The starting design was a 69-residue minibinder that laid two helices against a largely helical surface of a BLUF domain-containing protein from Salinarimonas. Nothing here was measured: both the structures and the effects on binding are computed predictions.

Target sequence: MSIAQPSRLLYHSRIAPGFDAGARARLLETSERRNGEAGLRSGLVAYRGVFMQALEGDIDEVTEVFRRLLVDPRHHGVTLVHLGAVEANALPPVRMAMLDEEEIVEELLAQHRAQPPFDPGALGAAAMTAIIRQACLARTFLVD

Starting design: SSPALQDPMNFFNLLIRIFLRKRRAGDTAGAERILADIEKALRKMERSPEITEEDKRSARREVEEGLRQ

This is the structural model for those sequences.
């Protein structure tokens, strides 16, 4: 039995006003459950009012997440960077890793030569994917 | 250095760079918070069954050396 080639959804958006600690906790809980059920890997970076996210898995599941996030009131201004097949997963096998530690995100951005002021549209797919991969790995080693 | 340490050491080196920047800027409280994060991350890596005891010791030595820069 052959496993289909993985797909990646890559996007950025503006975080909605009122996204508080409770909303954050609910996002993580729901995302981990749904992604586990769908066999998805996901990394999410929050920085300066922007979300950047990568999801990897089967194209039908990745596309279903895209449909839901477009109507999700926790953000707006969704800009699609990539939706489709990729040669290999970039993310580790984590259901959802969110990195919003400002100093760590800033260091990751600096390593990819992001210039102030932060503009996710200036990153490009490769840098964005690498930053989100690094965020997933960082979350693995952080202890709350 | 072994392949199993590449990702952990990349993360440790990222935190070390933040620590050194804070220390050079005179942000003692911030530097101390980063040190606590480094120690927590090392302890988590040290609980991994996928990393040999030799590699765990090597990683800790490398981090300690980096902090002395």
């Amino acid at each position: 039995m052959s496993i289909a080639q993985p797909s990646r959804l890559l996007y950025h958006s503006r975080i909605a006003p009122g996204f508080d600690a409770g909303a954050r906790a609910r996002l993580l809980e729901t995302s981990e459950r749904r992604n586990g059920e769908a066999g998805l890997r996901s990394g999410l970076v929050a920085y300066r009012g922007v979300f950047m996210q990568a999801l990897e898995g089967d194209i039908d599941e990745v596309t279903e997440v895209f449909r839901r996030l477009l109507v999700d009131p926790r953000h707006h201004g969704v800009t699609l960077v990539h939706l489709g097949a990729v040669e290999a997963n970039a993310l580790p096998p984590v259901r959802m890793a969110m990195l919003d530690e400002e100093e760590i995100v800033e260091e990751l951005l600096a390593q990819h030569r992001a210039q102030p002021p932060f503009d996710p549209g200036a990153l490009g797919a490769a840098a964005m994917t690498a930053i989100i991969r690094q965020a997933c790995l960082a979350r693995t080693f952080l202890v709350d | 250095s072994s392949p199993a340490l590449q990702d952990p050491m990349n993360f440790f080196n990222l935190l070390i760079r933040i620590f050194l920047r804070k220390r050079r800027a005179g942000d003692t409280a911030g530097a101390e918070r980063i040190l606590a994060d480094i120690e927590k991350a090392l302890r988590k890596m040290e609980r991994s069954p996928e990393i040999t005891e030799e590699d765990k010791r090597s990683a800790r030595r490398e981090v300690e050396e980096g902090l002395r820069q």

On the binder's first helix, P8, F11, L14, L15 and I18 covered a hydrophobic patch formed by the target's I104, L108, A138, F141 and L142. Salt bridges bordered it, linking binder D7 to target R133, R17 and R21 to E107, and K22 to E103. From the second helix, K40, A41 and K44 met target residues T140, F141 and V143. Throughout, residues numbered above 100 belong to the target.

## Trial 1: K22H

K22H was computed to be favorable, and the variant became the current lead. On the first helix, the lysine's salt bridge to target E103 gave way to a histidine hydrogen bond, and binder I18 also came against E103. A shorter polar side chain may have let the helix settle more snugly there.

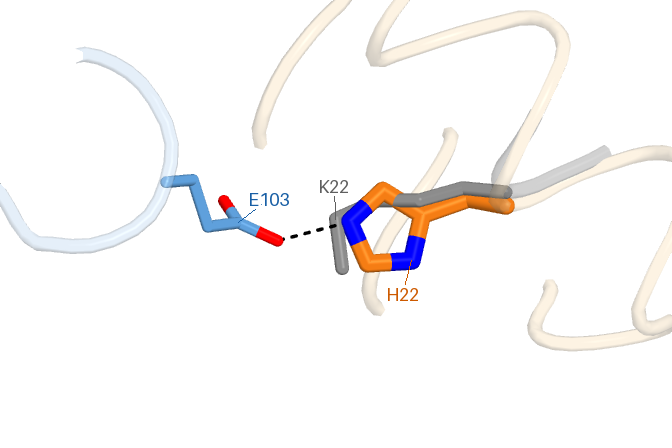
K22H beside target E103, with the old side chain gray, the new one orange and target residues blue. Each close-up shows one of several predicted models, with close polar atoms joined by dashes; the text goes by what most predictions agree on, which may be fewer bonds.

## Trial 2: D7Q

D7Q was computed to be strongly unfavorable. The aspartate had rested against target L137, whereas glutamine found no lasting partner. A new hydrogen bond from binder K44 to the V143 backbone did not compensate. The negative charge may have mattered, since D7 had paired with target R133 in the starting design.

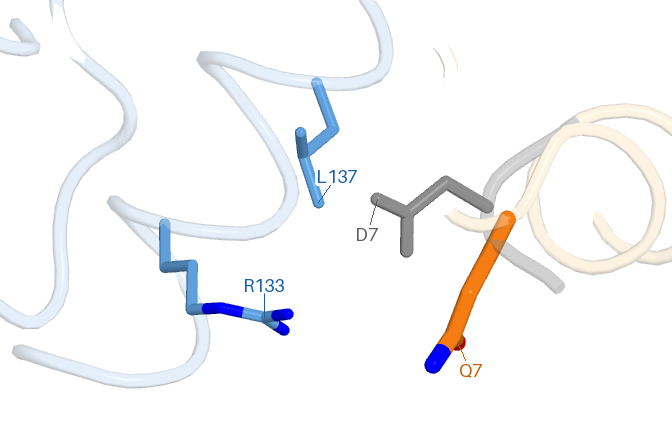
D7Q with target R133 and L137.

## Trial 3: H22N, A41R, K44L

Together, H22N, A41R and K44L were computed to be highly unfavorable. Asparagine preserved the hydrogen bond to target E103. On the second helix, R41 replaced a glancing contact with a salt bridge to E101, a hydrogen bond to the F141 backbone and packing against F141 and L142. L44 lay against D144, giving up the lysine's hold on F141 and the T140 backbone. That loss may have contributed, but no mutation could be singled out.

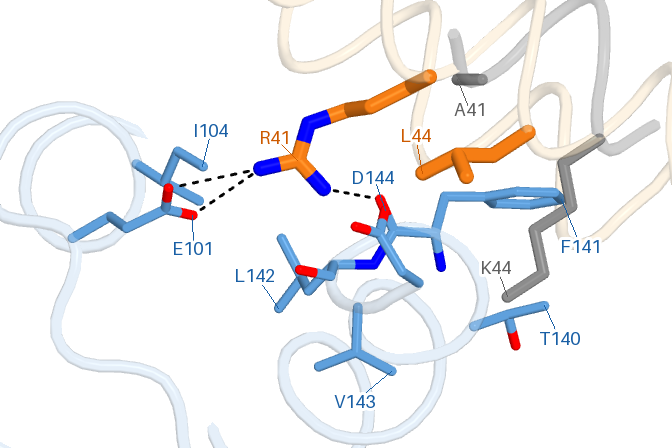
K44L and A41R with target E101, T140, F141, L142 and D144.

## Trial 4: R47K

R47K was computed to be essentially neutral and was not kept. Neither side chain engaged the target consistently from this second-helix position, and the exchange preserved the positive charge.

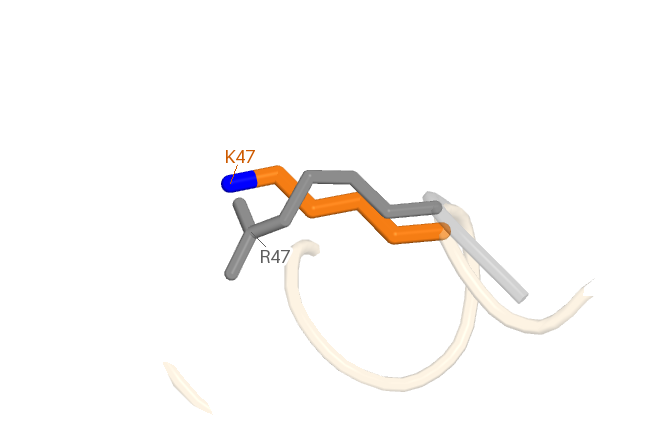
R47K, with no target residue near enough to be drawn.

## Trial 5: F11L, I18L, A41Q

The combination of F11L, I18L and A41Q was computed to be very unfavorable. L11 exchanged target L142 for L137, and L18 retained E103 but lost I104 and E107. Although Q41 hydrogen-bonded to the F141 backbone, the binder shifted, separating P8 from F141 and both L14 and L15 from I104. The loosened hydrophobic core probably outweighed the polar gain.

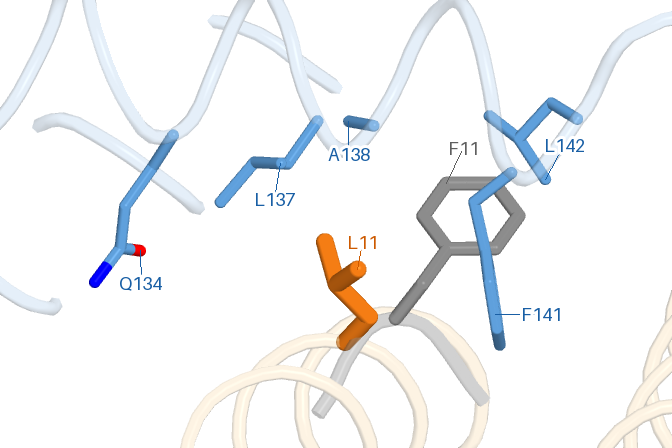
F11L among target L137, A138, F141 and L142.

## Trial 6: F11V

For F11V, the computed effect was about neutral, and the current lead stood. Valine kept target A138 and F141 while trading L142 for L137. Binder L14 and L15 lost I104, but on the second helix D37 reached L142, A41 met F141 and K44 bonded to the V143 backbone. These changes may have balanced out; an aromatic ring was apparently not essential.

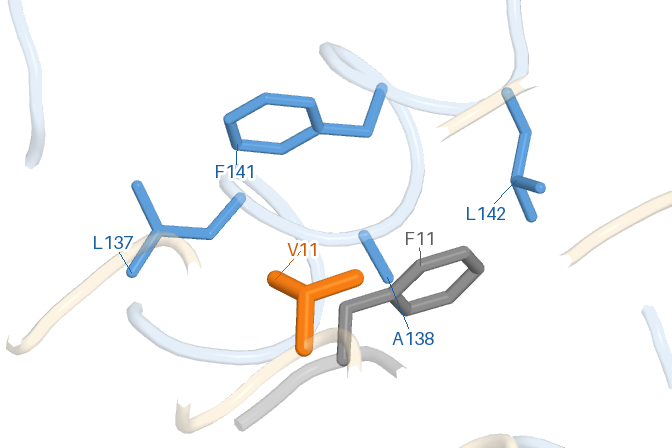
F11V among target L137, A138, F141 and L142.

## Trial 7: F11H, I18A, K44E

F11H, I18A and K44E were jointly computed to be strongly unfavorable. The variant could not be placed reliably, so its contacts were unknown. It put a polar ring where F11 had met hydrophobic residues, shortened the side chain covering target I104, and removed the amine bonded to the T140 backbone. Any of these could have hurt.

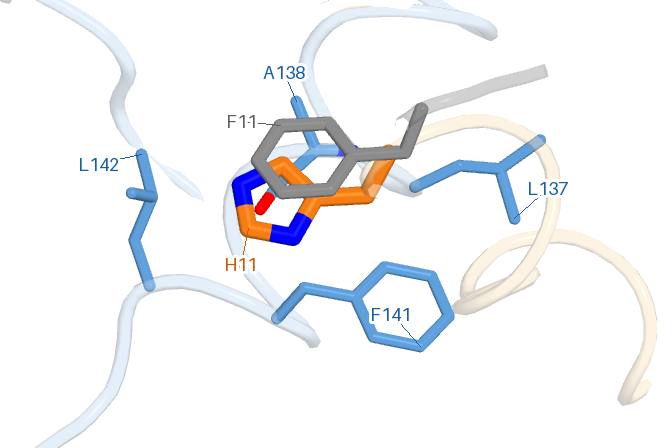
F11H, laid onto the earlier design's pose, with target L137, A138, F141 and L142.

## Trial 8: R21W

On its own, R21W was computed to be highly unfavorable. Arginine had reached from the first helix to form a salt bridge with target E107, while the uncharged tryptophan made no persistent contact. With no other contact changing, this ion pair appeared important.

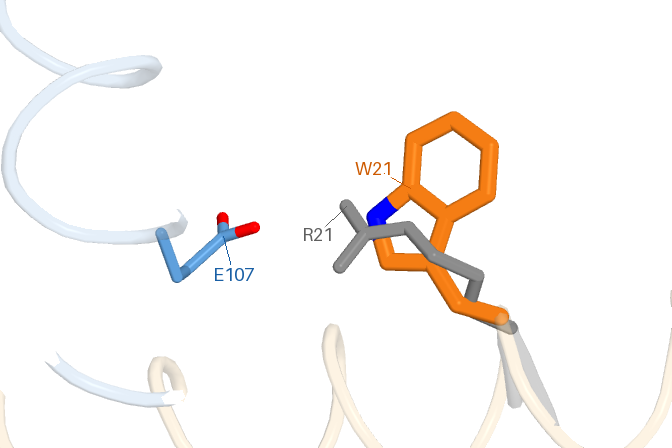
R21W near target E107.

## Trial 9: L14Y, H22M, I34Y

Combining L14Y, H22M and I34Y was computed to be very unfavorable, and no dependable binding pose emerged. Tyrosine may have crowded the space L14 occupied among target I104, E107 and L108, and methionine could not reproduce the histidine's hydrogen bond to E103. I34, on the second helix, had only grazed E103. The individual effects remained unresolved.

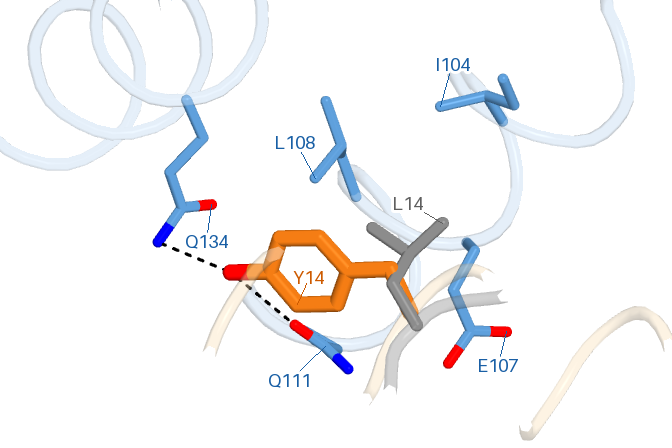
L14Y with target I104, E107, L108 and Q111.

## Trial 10: F11L, I34K, A41Y

With F11L, I34K and A41Y, the computed result was strongly unfavorable. Yet L11 retained target A138, F141 and L142, K34 formed a salt bridge with E103, and Y41 lay against F141 and L142. These plausible contacts did not explain the decline.

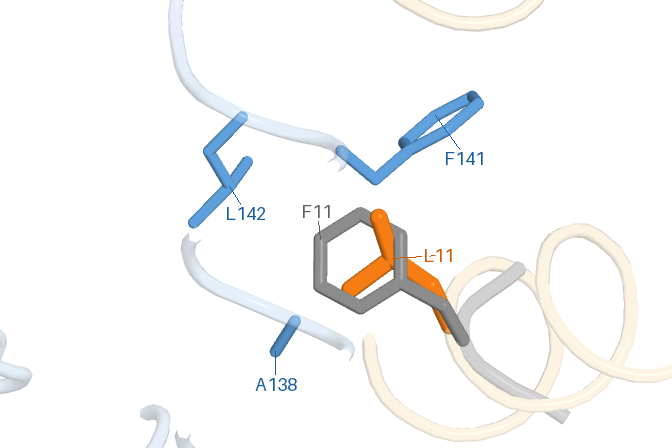
F11L with target A138, F141 and L142.

## Trial 11: D7Y, L14N, H22Y

D7Y, L14N and H22Y, all on the first helix, were computed to be highly unfavorable as a set. The binder's position became too uncertain to assign contacts. Removing the charge near target R133, shortening the residue over I104 and L108, and enlarging the partner of E103 could each have contributed.

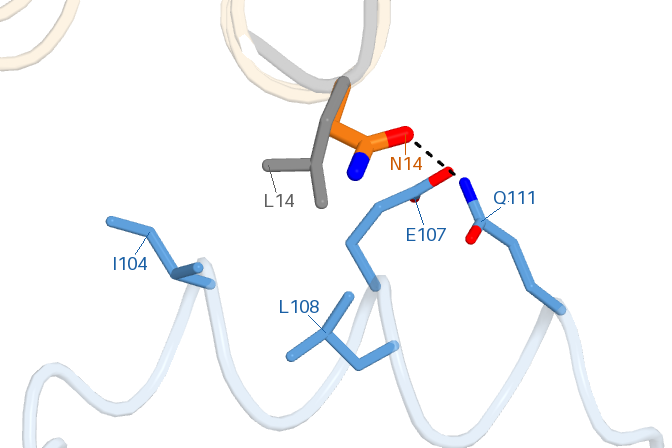
L14N with target I104, E107, L108 and Q111.

## Trial 12: K44L

Tested alone, K44L was computed to be unfavorable. Leucine still touched target F141, but its side chain could not hydrogen-bond to the T140 backbone. Lysine probably suited this site because it combined a hydrocarbon stem for packing with an amine for a backbone carbonyl.

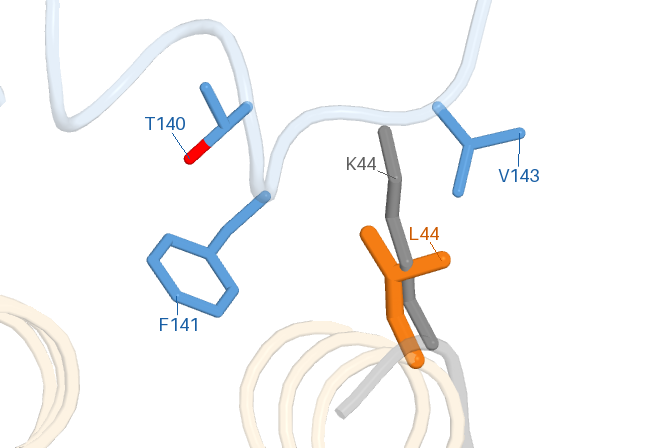
K44L beside target T140, F141 and V143.

## Trial 13: F11R, I18V, K44R

The set F11R, I18V and K44R was computed to be very unfavorable. R11 paired with target E101 but left F141 and approached the like-charged R139. V18 held only E103, and R44 traded T140 and F141 for a salt bridge with D144. The binder moved, D7 losing L137 as N10 took it up, and L14 losing I104 and E107. New ion pairs seemed a poor substitute for the original packing.

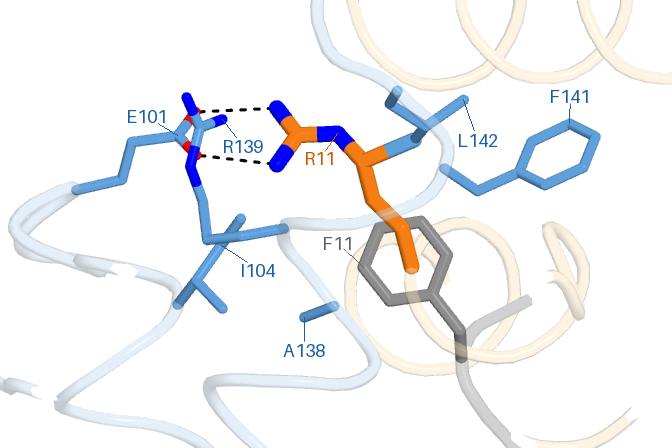
F11R with target E101, A138, R139, F141 and L142.

## Trial 14: F11Y

F11Y was computed to be unfavorable. The ring retained target A138, F141 and L142, while binder L15 lost I104 and K44 gained a bond to the V143 backbone. Since the smaller, nonpolar valine had been tolerated, the added hydroxyl may have been too polar or bulky for this patch.

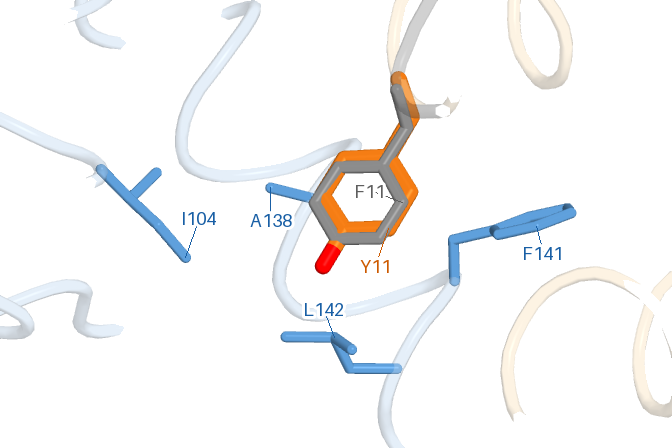
F11Y with target I104, A138, F141 and L142.

## Trial 15: R17F

For R17F, the computed effect was unfavorable. Phenylalanine still leaned against target E107 but could not form the arginine's salt bridge, and binder L14 lost I104. As at position 21, charge seemed to serve E107 better than an aromatic surface.

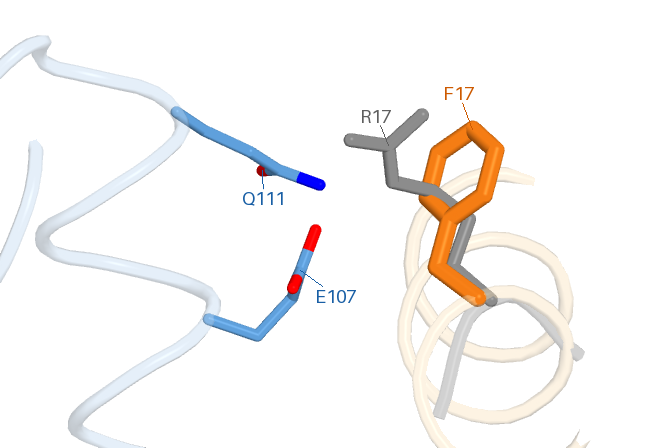
R17F near target E107 and Q111.

## Trial 16: P8F, L14T, L35K

Together, P8F, L14T and L35K were computed to be favorable, and all were carried into the current lead. F8 met target F141 as proline had, but offered an aromatic face. T14 gave up I104 and L108, kept E107 and hydrogen-bonded to Q111. On the second helix, position 35 stayed clear of the target, while D37 and K40 gained L142 and K44 settled against T140. The ring and the new hydrogen bond may both have helped, but neither was tested alone.

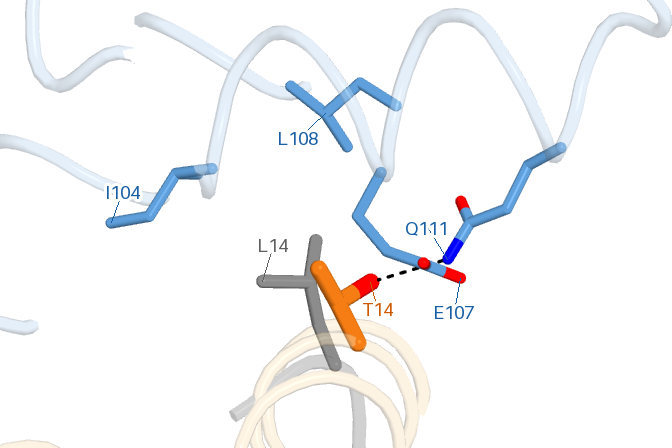
L14T with target I104, E107, L108 and Q111.

## The final design

The best design overall carried P8F, L14T, K22H and L35K, and was computed to be far more favorable than the start. Its confidently predicted interface also included salt bridges from binder D7 to R133, R33 to E103 and R47 to D144.

Final sequence: SSPALQDFMNFFNTLIRIFLRHRRAGDTAGAERIKADIEKALRKMERSPEITEEDKRSARREVEEGLRQ

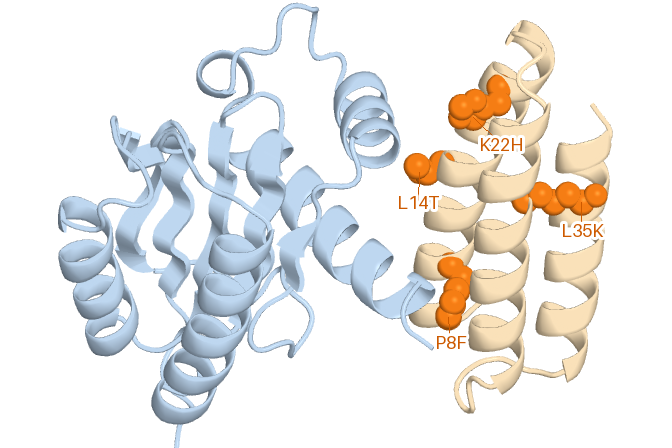
The final complex, with the target pale blue, the binder pale orange and side chains that differ from the start as orange spheres.

Against this target, the predictions favored a nonpolar center with a matched polar rim. At the center, binder position 11 suited phenylalanine or valine against A138 and F141, with L15 and I18 covering I104. Phenylalanine at 8 and threonine at 14, facing F141 and Q111, were supported only in combination. At the rim, the predictions favored aspartate at 7 near R133, arginines at 17 and 21 for E107, histidine at 22 for E103, and lysine at 44 for the T140 backbone.

They disfavored replacing those arginines with aromatics, glutamine at 7, leucine at 44, and polar or charged side chains at 11. Changing I18 or enlarging A41 also accompanied large predicted losses, though always alongside other mutations.